Nanobody edits against a parvulin-like PPIase

The starting design is a nanobody (VHH) that meets its target, a parvulin-like PPIase, with all three CDR loops. All structures and binding effects here are predicted by computation, not measured.

Target, possibly a single domain: MTKQISASHILISTENLPPDEAQRKIKKLKQRISQGETFAQVAREASSCPSSARGGSLGTFAKGQMVPEFEEVAFALEPGEISEPVKTEFGYHLILRQT

Starting design: EVQLVESGGGLVQAGDSLRLSCTASGRTLFGYSVAWFRQAPGKEREFVSVIELIDGTTDYADSVRGRFSISADSAKNTVYLQMNSLKPEDTAVYYCAVRHSFRSDTSLRPSTFDHWGQGTQVTVSS

Predicted complex (target, then binder):
């Protein structure tokens, strides 16, 4: 009944990095993808999240299952679209909606 | 806030099986790593098993590998620990704990887990 989407993400954590530096890093990662690197490759190399081992994949999820700031952006994306940088309590994210 | 309730503990004989349950309320477990820890009297909490709900991957402490099995039922928002071939050394309070899957520190120490259940006692007599 509830809408579900499939998505991947890249996280640059602010646990040990100032937010402005994390923001600059996530923007550069988006640039690398726009220049031809795959989202999954960049996630494996640079994402702070354990999902980096899966190319950033988070699988399929419904509303209520992710942190609010992440969820709001993810559900607004079209399939195949990559978000602008998204700030959560964990750091800065790029989100790729797959389905 | 997520709240966790463990159940299924009890007194059993060596060689018996028990199944522990950890049921969450307030939030779905999907976005979490869910672990079981145990604490015997006079000892520190030790890692037992973990399941990553996003992809279903699991890991186990060496002392329980092959005897214990962790699984999840997302419809019931519950994680299970099936404990087979129980030994007196397995006697402990068993806790479930969660951390968000976005946390960067993936070490399996109690300090990396954010929310804990109250614990359920498992006693294995010889």
């Amino acid at each position: 009944m509830t809408k579900q989407i499939s998505a991947s993400h890249i996280l640059i954590s602010t646990e040990n990095l100032p937010p402005d530096e994390a923001q600059r890093k996530i923007k550069k990662l988006k640039q690398r993808i726009s220049q031809g690197e795959t989202f999954a490759q960049v996630a494996r190399e640079a994402s702070s999240c354990p999902s980096s081992a899966r190319g950033g994949s988070l699988g399929t999820f419904a509303k209520g299952q992710m942190v609010p700031e992440f969820e709001e952006v993810a559900f607004a994306l079209e399939p195949g679209e990559i978000s602008e940088p998204v700030k959560t309590e964990f750091g800065y994210h790029l989100i790729l909606r797959q389905t | 806030e997520v709240q966790l309730v463990e159940s299924g503990g009890g007194l059993v004989q060596a060689g018996d099986s028990l199944r522990l349950s950890c049921t969450a309320s307030g939030r779905t477990l999907f976005g979490y790593s869910v672990a079981w820890f145990r604490q015997a009297p006079g000892k520190e909490r030790e890692f037992v098993s973990v399941i990553e709900l996003i992809d279903g991957t699991t890991d186990y402490a060496d002392s329980v590998r092959g005897r214990f099995s962790i699984s999840a039922d997302s419809a019931k928002n519950t994680v299970y620990l099936q404990m087979n071939s129980l030994k007196p050394e397995d006697t402990a309070v068993y806790y479930c704990a969660v951390r968000h899957s976005f946390r960067s520190d993936t070490s399996l120490r109690p300090s990396t887990f954010d929310h804990w259940g109250q614990g359920t006692q498992v006693t294995v007599s010889s």

Numbering is sequential along each chain and follows no antibody scheme. In CDR3, F102 sits in a pocket formed by target H9, L58, M66, F70, F90 and H93, with binder H100, S104 and T106 making contacts around it. CDR1 rests on target F61, Q65 and M66, and CDR2 on target R54 and L58. Each design edits the baseline, the best design so far.

1. T28I and F102V change a CDR1 threonine resting on target Q65 and the CDR3 phenylalanine in the pocket. The design ranks far worse than the start and is dropped. No reliable bound arrangement emerges. Valine is probably too short to fill the pocket, but the effects of the two edits cannot be separated.

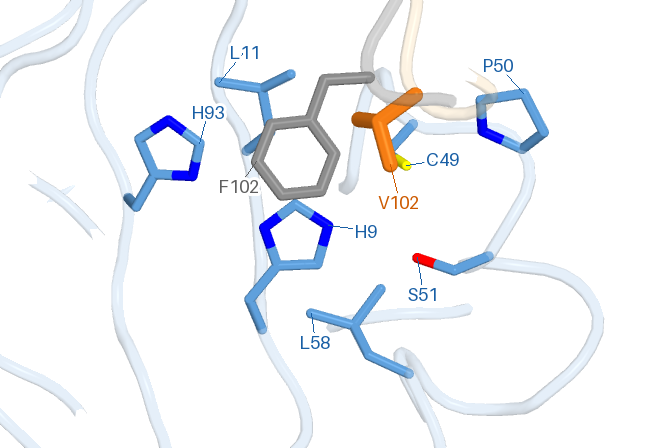
F102V laid onto the earlier pose, with the old side chain gray, the new one orange, and target residues including H9, L58 and H93 blue. Dashes in these pictures mark polar contacts in a single prediction; some don't hold up in repeat predictions, and the text doesn't count them.

2. S101D puts a negative charge in CDR3, where serine only grazes target C49 and P50. It is predicted to impair binding severely and is discarded. The nanobody cannot be placed with confidence. A carboxylate beside the pocket may lose water without finding a partner for its charge.

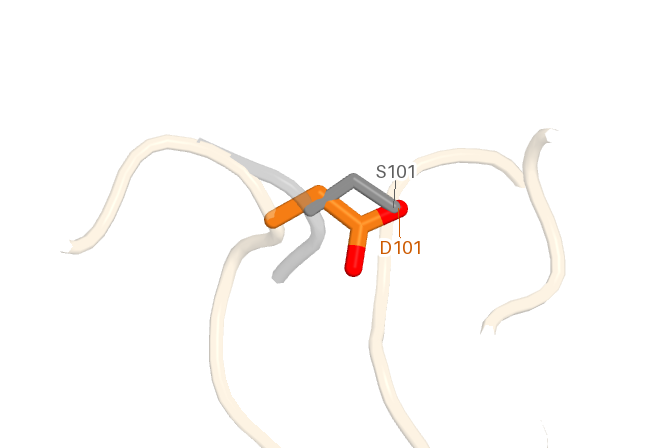
S101D, with no target residue close enough to be drawn.

3. F30Y adds a hydroxyl to the CDR1 ring lying against target F61, Q65 and M66. The edit is computed to be favorable and enters the baseline. Tyrosine keeps those contacts and hydrogen-bonds to the backbone of target L58, which likely anchors the loop at no cost in packing.

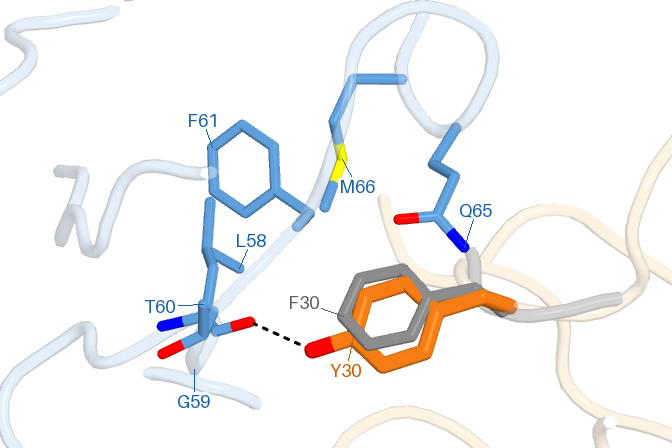
F30Y beside target L58, F61, Q65 and M66.

4. Y30T puts a short, branched side chain in place of the tyrosine spanning target L58, F61, Q65 and M66. Affinity is expected to fall sharply, so Y30 stays. Threonine touches and hydrogen-bonds to target Q65 alone. That bond apparently cannot replace the ring's packing and its reach to the target backbone.

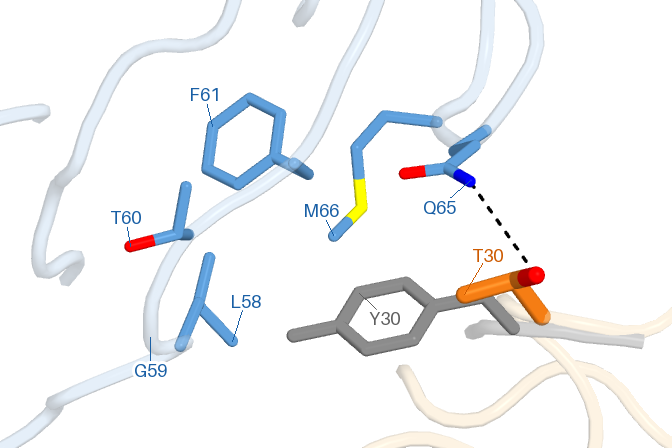
Y30T with target L58, F61, Q65 and M66.

5. F102M exchanges the CDR3 ring in the pocket for a flexible thioether. This design ranks worse and is set aside. Methionine retains target H9, F70 and F90 and gains C49, but loses L58, M66 and H93. Hydrophobicity alone seems insufficient without the breadth of a flat ring.

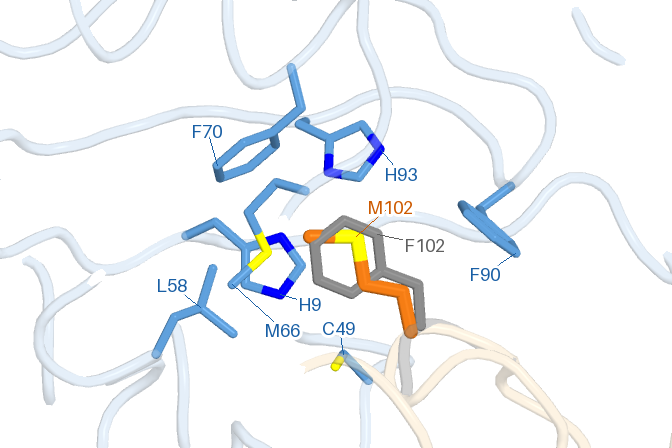
F102M among target H9, C49, L58, M66, F70, F90 and H93.

6. G31Q replaces a CDR1 glycine that skims target Q65, and D55R reverses the CDR2 charge paired with target R54. Together they are predicted to be strongly deleterious, and neither is kept. Q31 contacts target Q65 and M66 and bonds to the V67 backbone, but binder R55 faces a like charge. Binder Y30 also loses its hold on target L58, F61 and M66. Repulsion, crowding in CDR1 or both could be responsible.

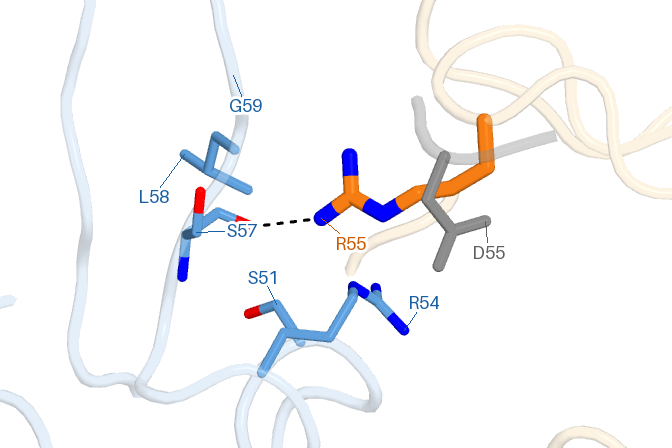
D55R near target S51, R54 and L58.

7. T28D makes the CDR1 residue against target Q65 acidic. The edit is predicted to be roughly neutral, and the baseline stands. Aspartate adds a hydrogen bond to target Q65, while binder F102 trades target M66 for V67. A bond at this edge may be worth little more than the bonds to water it replaces.

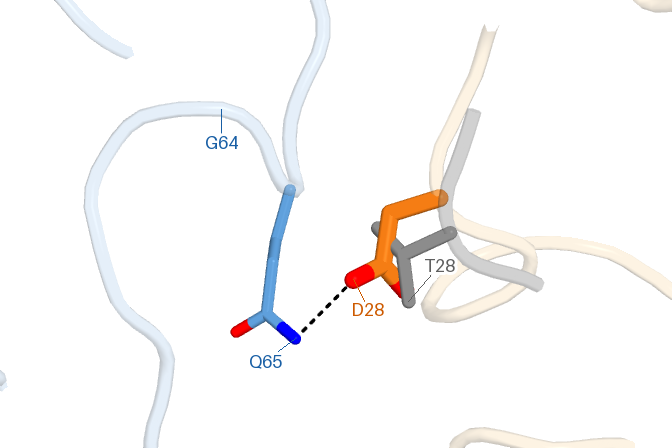
T28D next to target G64 and Q65.

8. S101W places a bulky indole in CDR3, where serine lightly brushes target C49 and P50. It is computed to be unfavorable and is not retained. Tryptophan reaches target L58, but binder D55 loses its salt bridge to target R54, and F102 loses target M66. Alongside S101D, this suggests that the position suits a small, uncharged residue.

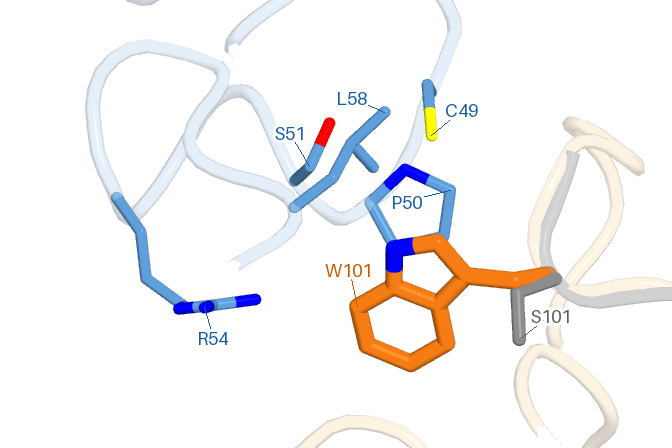
S101W with target C49, P50, R54 and L58.

9. F102W enlarges the CDR3 ring enclosed by the target pocket. The design ranks far worse, so phenylalanine remains. Tryptophan keeps the pocket contacts and adds target L11 and C49, yet binder H100, S104 and T106 lose their packing against target V67, S48 and P50, respectively. The larger ring probably fits only by displacing the surrounding loop.

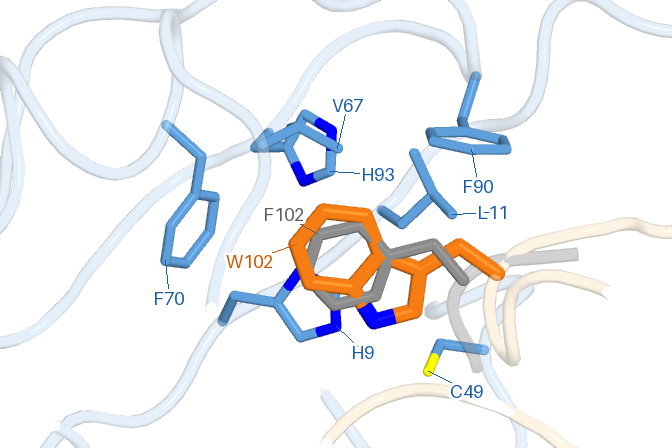
F102W among target H9, L11, C49, F70, F90 and H93.

10. F102L substitutes a branched aliphatic side chain for the same ring, which contacts target F70, F90 and their pocket neighbors. The edit is expected to reduce affinity greatly and is dropped. No dependable pose is found. Since methionine and tryptophan also fall short, the pocket appears to select for both the size and the shape of phenylalanine.

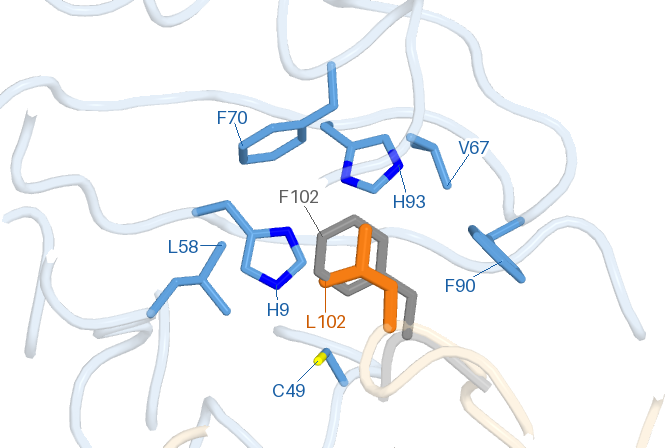
F102L surrounded by target H9, L58, F70, F90 and H93.

11. Y30I removes the CDR1 ring from target F61, Q65 and M66, while I54R puts a charge where CDR2 leans on target L58. Binding is predicted to be severely impaired, leaving the baseline unchanged. The binder's placement becomes uncertain. Losing tyrosine is a plausible cause, as is bringing arginine to a hydrophobic contact near the target's own R54.

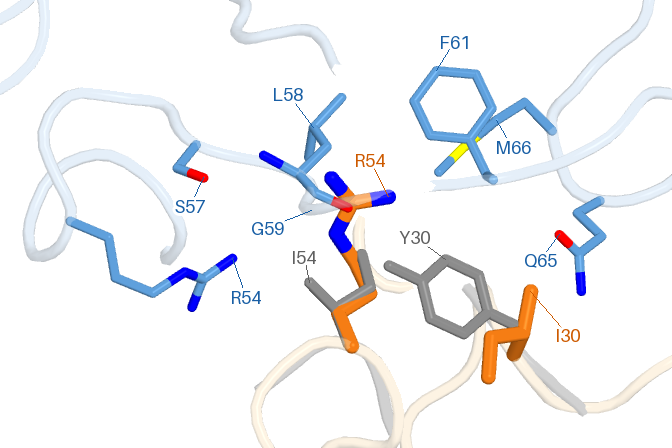
Y30I and I54R laid onto the earlier pose, with target R54, L58, F61, Q65 and M66.

12. D55E lengthens the CDR2 acid paired with target R54, and S104Y enlarges a CDR3 serine that bonds to target E15 and touches S48. The design ranks about level with the baseline and is not adopted. E55 preserves the salt bridge. Y104 keeps its backbone bond to target E15, loses the side-chain one, spreads over S13, E15, N16 and S48, and bonds to N16. Binder F102 trades target M66 for C49, and binder T106 leaves target P50, so gains and losses may cancel.

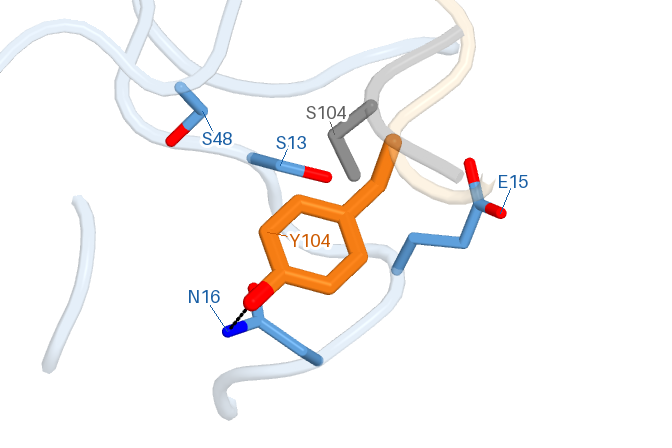
S104Y beside target S13, E15, N16 and S48.

13. S33Y introduces a ring at a CDR1 position with no consistent target contact. It is predicted to improve binding and joins Y30 in the baseline. Tyrosine only grazes target P50, but a salt bridge appears between binder E52 and target R54. The benefit may be indirect, with the ring helping to orient that CDR2 glutamate.

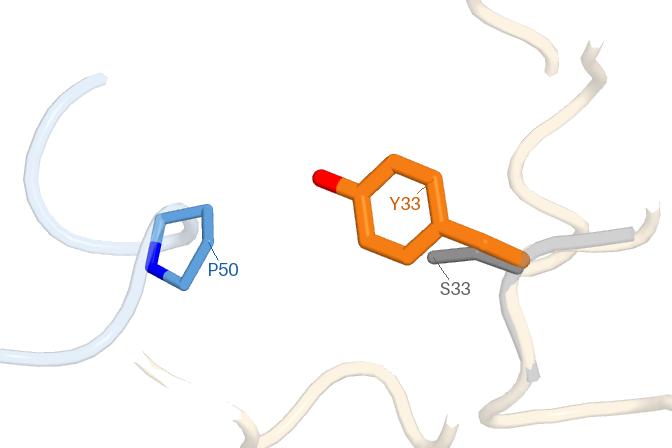
S33Y near target P50.

14. Y33D swaps that ring, at the fringe of target P50, for a short acid. The edit is computed to be strongly unfavorable, and Y33 stays. Aspartate makes no lasting target contact, the E52 salt bridge disappears, and binder R103 loses contact with target F90. Removing the ring's support, perhaps compounded by repulsion of binder E52, could unsettle the neighboring loops.

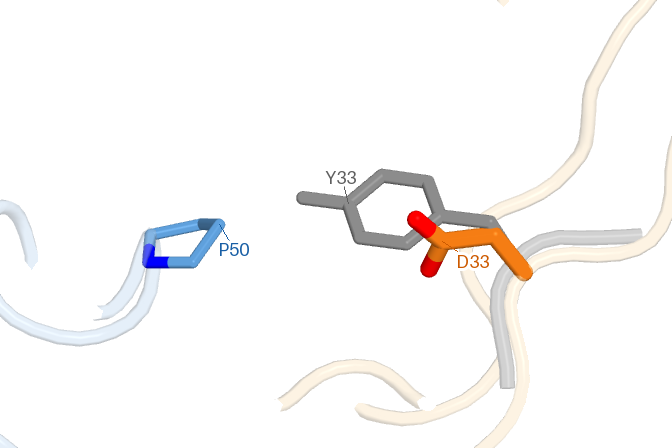
Y33D near target P50.

15. T28S removes a methyl group from the CDR1 residue touching target Q65. The predicted effect is about neutral, so the baseline keeps threonine. Serine makes the same contact, suggesting that the methyl contributes little.

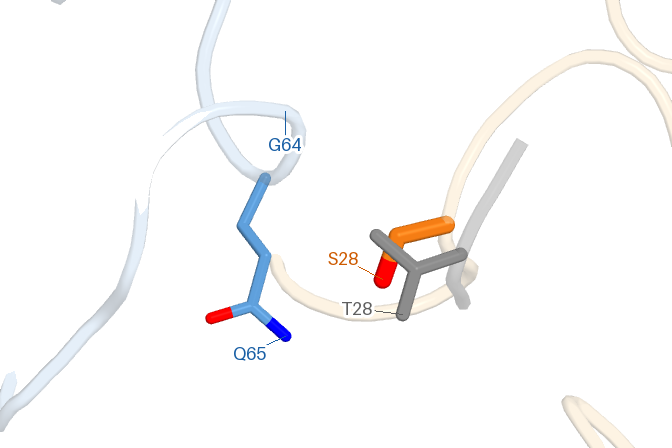
T28S beside target G64 and Q65.

16. T28S, against target Q65, now comes with G31A, at a CDR1 glycine with no stable target contact in the baseline. The pair is expected to enhance affinity, and both edits are carried forward. S28 hydrogen-bonds to target Q65, and A31 rests against target M66. Because T28S alone changes little, the gain likely depends on alanine, by itself or together with serine. Its methyl may fill a small gap and stiffen the loop.

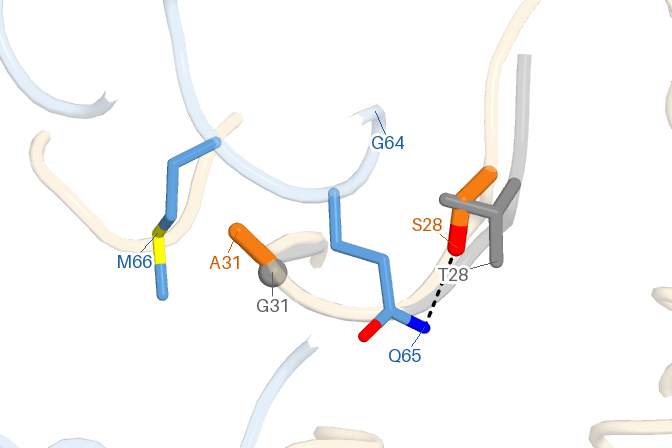
T28S and G31A with target G64, Q65 and M66.

17. Y30P replaces the CDR1 tyrosine, now bonded to the backbones of target L58 and T60, and S104T adds a methyl in CDR3 beside target E15 and S48. The design ranks far worse and is discarded. T104 preserves the serine's bonds, whereas P30 touches only target Q65. Losing the ring and its bonds is the likelier cause, although neither edit is tested alone.

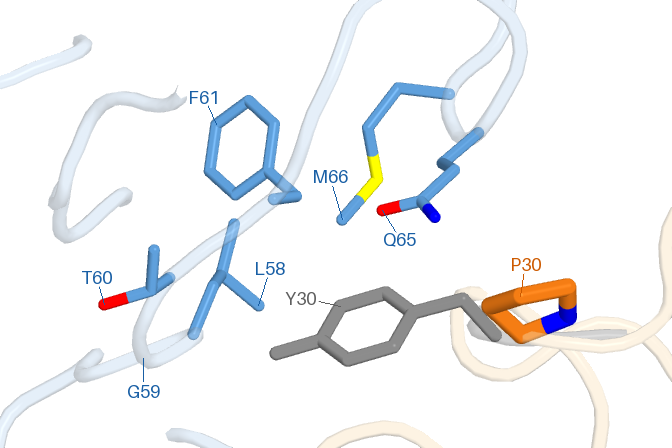
Y30P with target L58, T60, F61, Q65 and M66.

The best overall is design 16, which carries T28S, F30Y, G31A and S33Y, all in CDR1. It ranks far better than the start and has a confidently predicted interface.

Final design: EVQLVESGGGLVQAGDSLRLSCTASGRSLYAYYVAWFRQAPGKEREFVSVIELIDGTTDYADSVRGRFSISADSAKNTVYLQMNSLKPEDTAVYYCAVRHSFRSDTSLRPSTFDHWGQGTQVTVSS

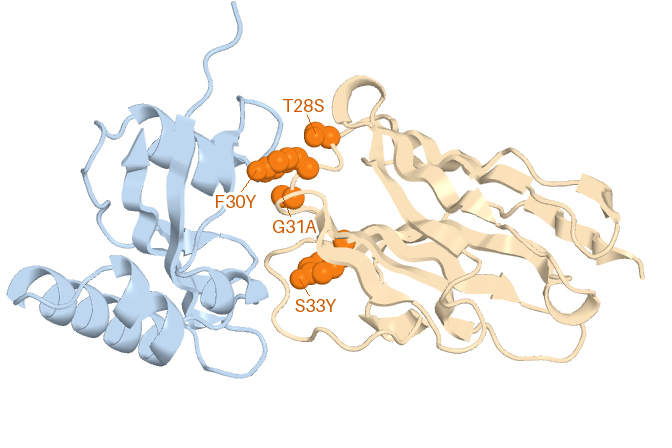
The final complex, with the target pale blue, the binder pale orange, and side chains that differ from the start as orange spheres.

The predictions favor a binder built around two aromatic residues. Phenylalanine at 102 fills the pocket lined by target H9, L58, F70, F90 and H93. Tyrosine at 30 covers target F61, Q65 and M66 while bonding to the nearby backbone. Around them, the favored pattern is alanine at 31 against target M66, acids at 52 and 55 facing target R54, and tyrosine at 33, apparently as support. Binder H100, R103, S104 and T106 extend the CDR3 contact, and position 28 tolerates small polar side chains.

The predictions argue against resizing F102, removing the ring at 30, putting an acid at 33, or adding bulk or negative charge at 101. Positive charge near target R54 also looks unfavorable, though that evidence comes only from paired edits. Added contacts tend to help only when the existing ones survive.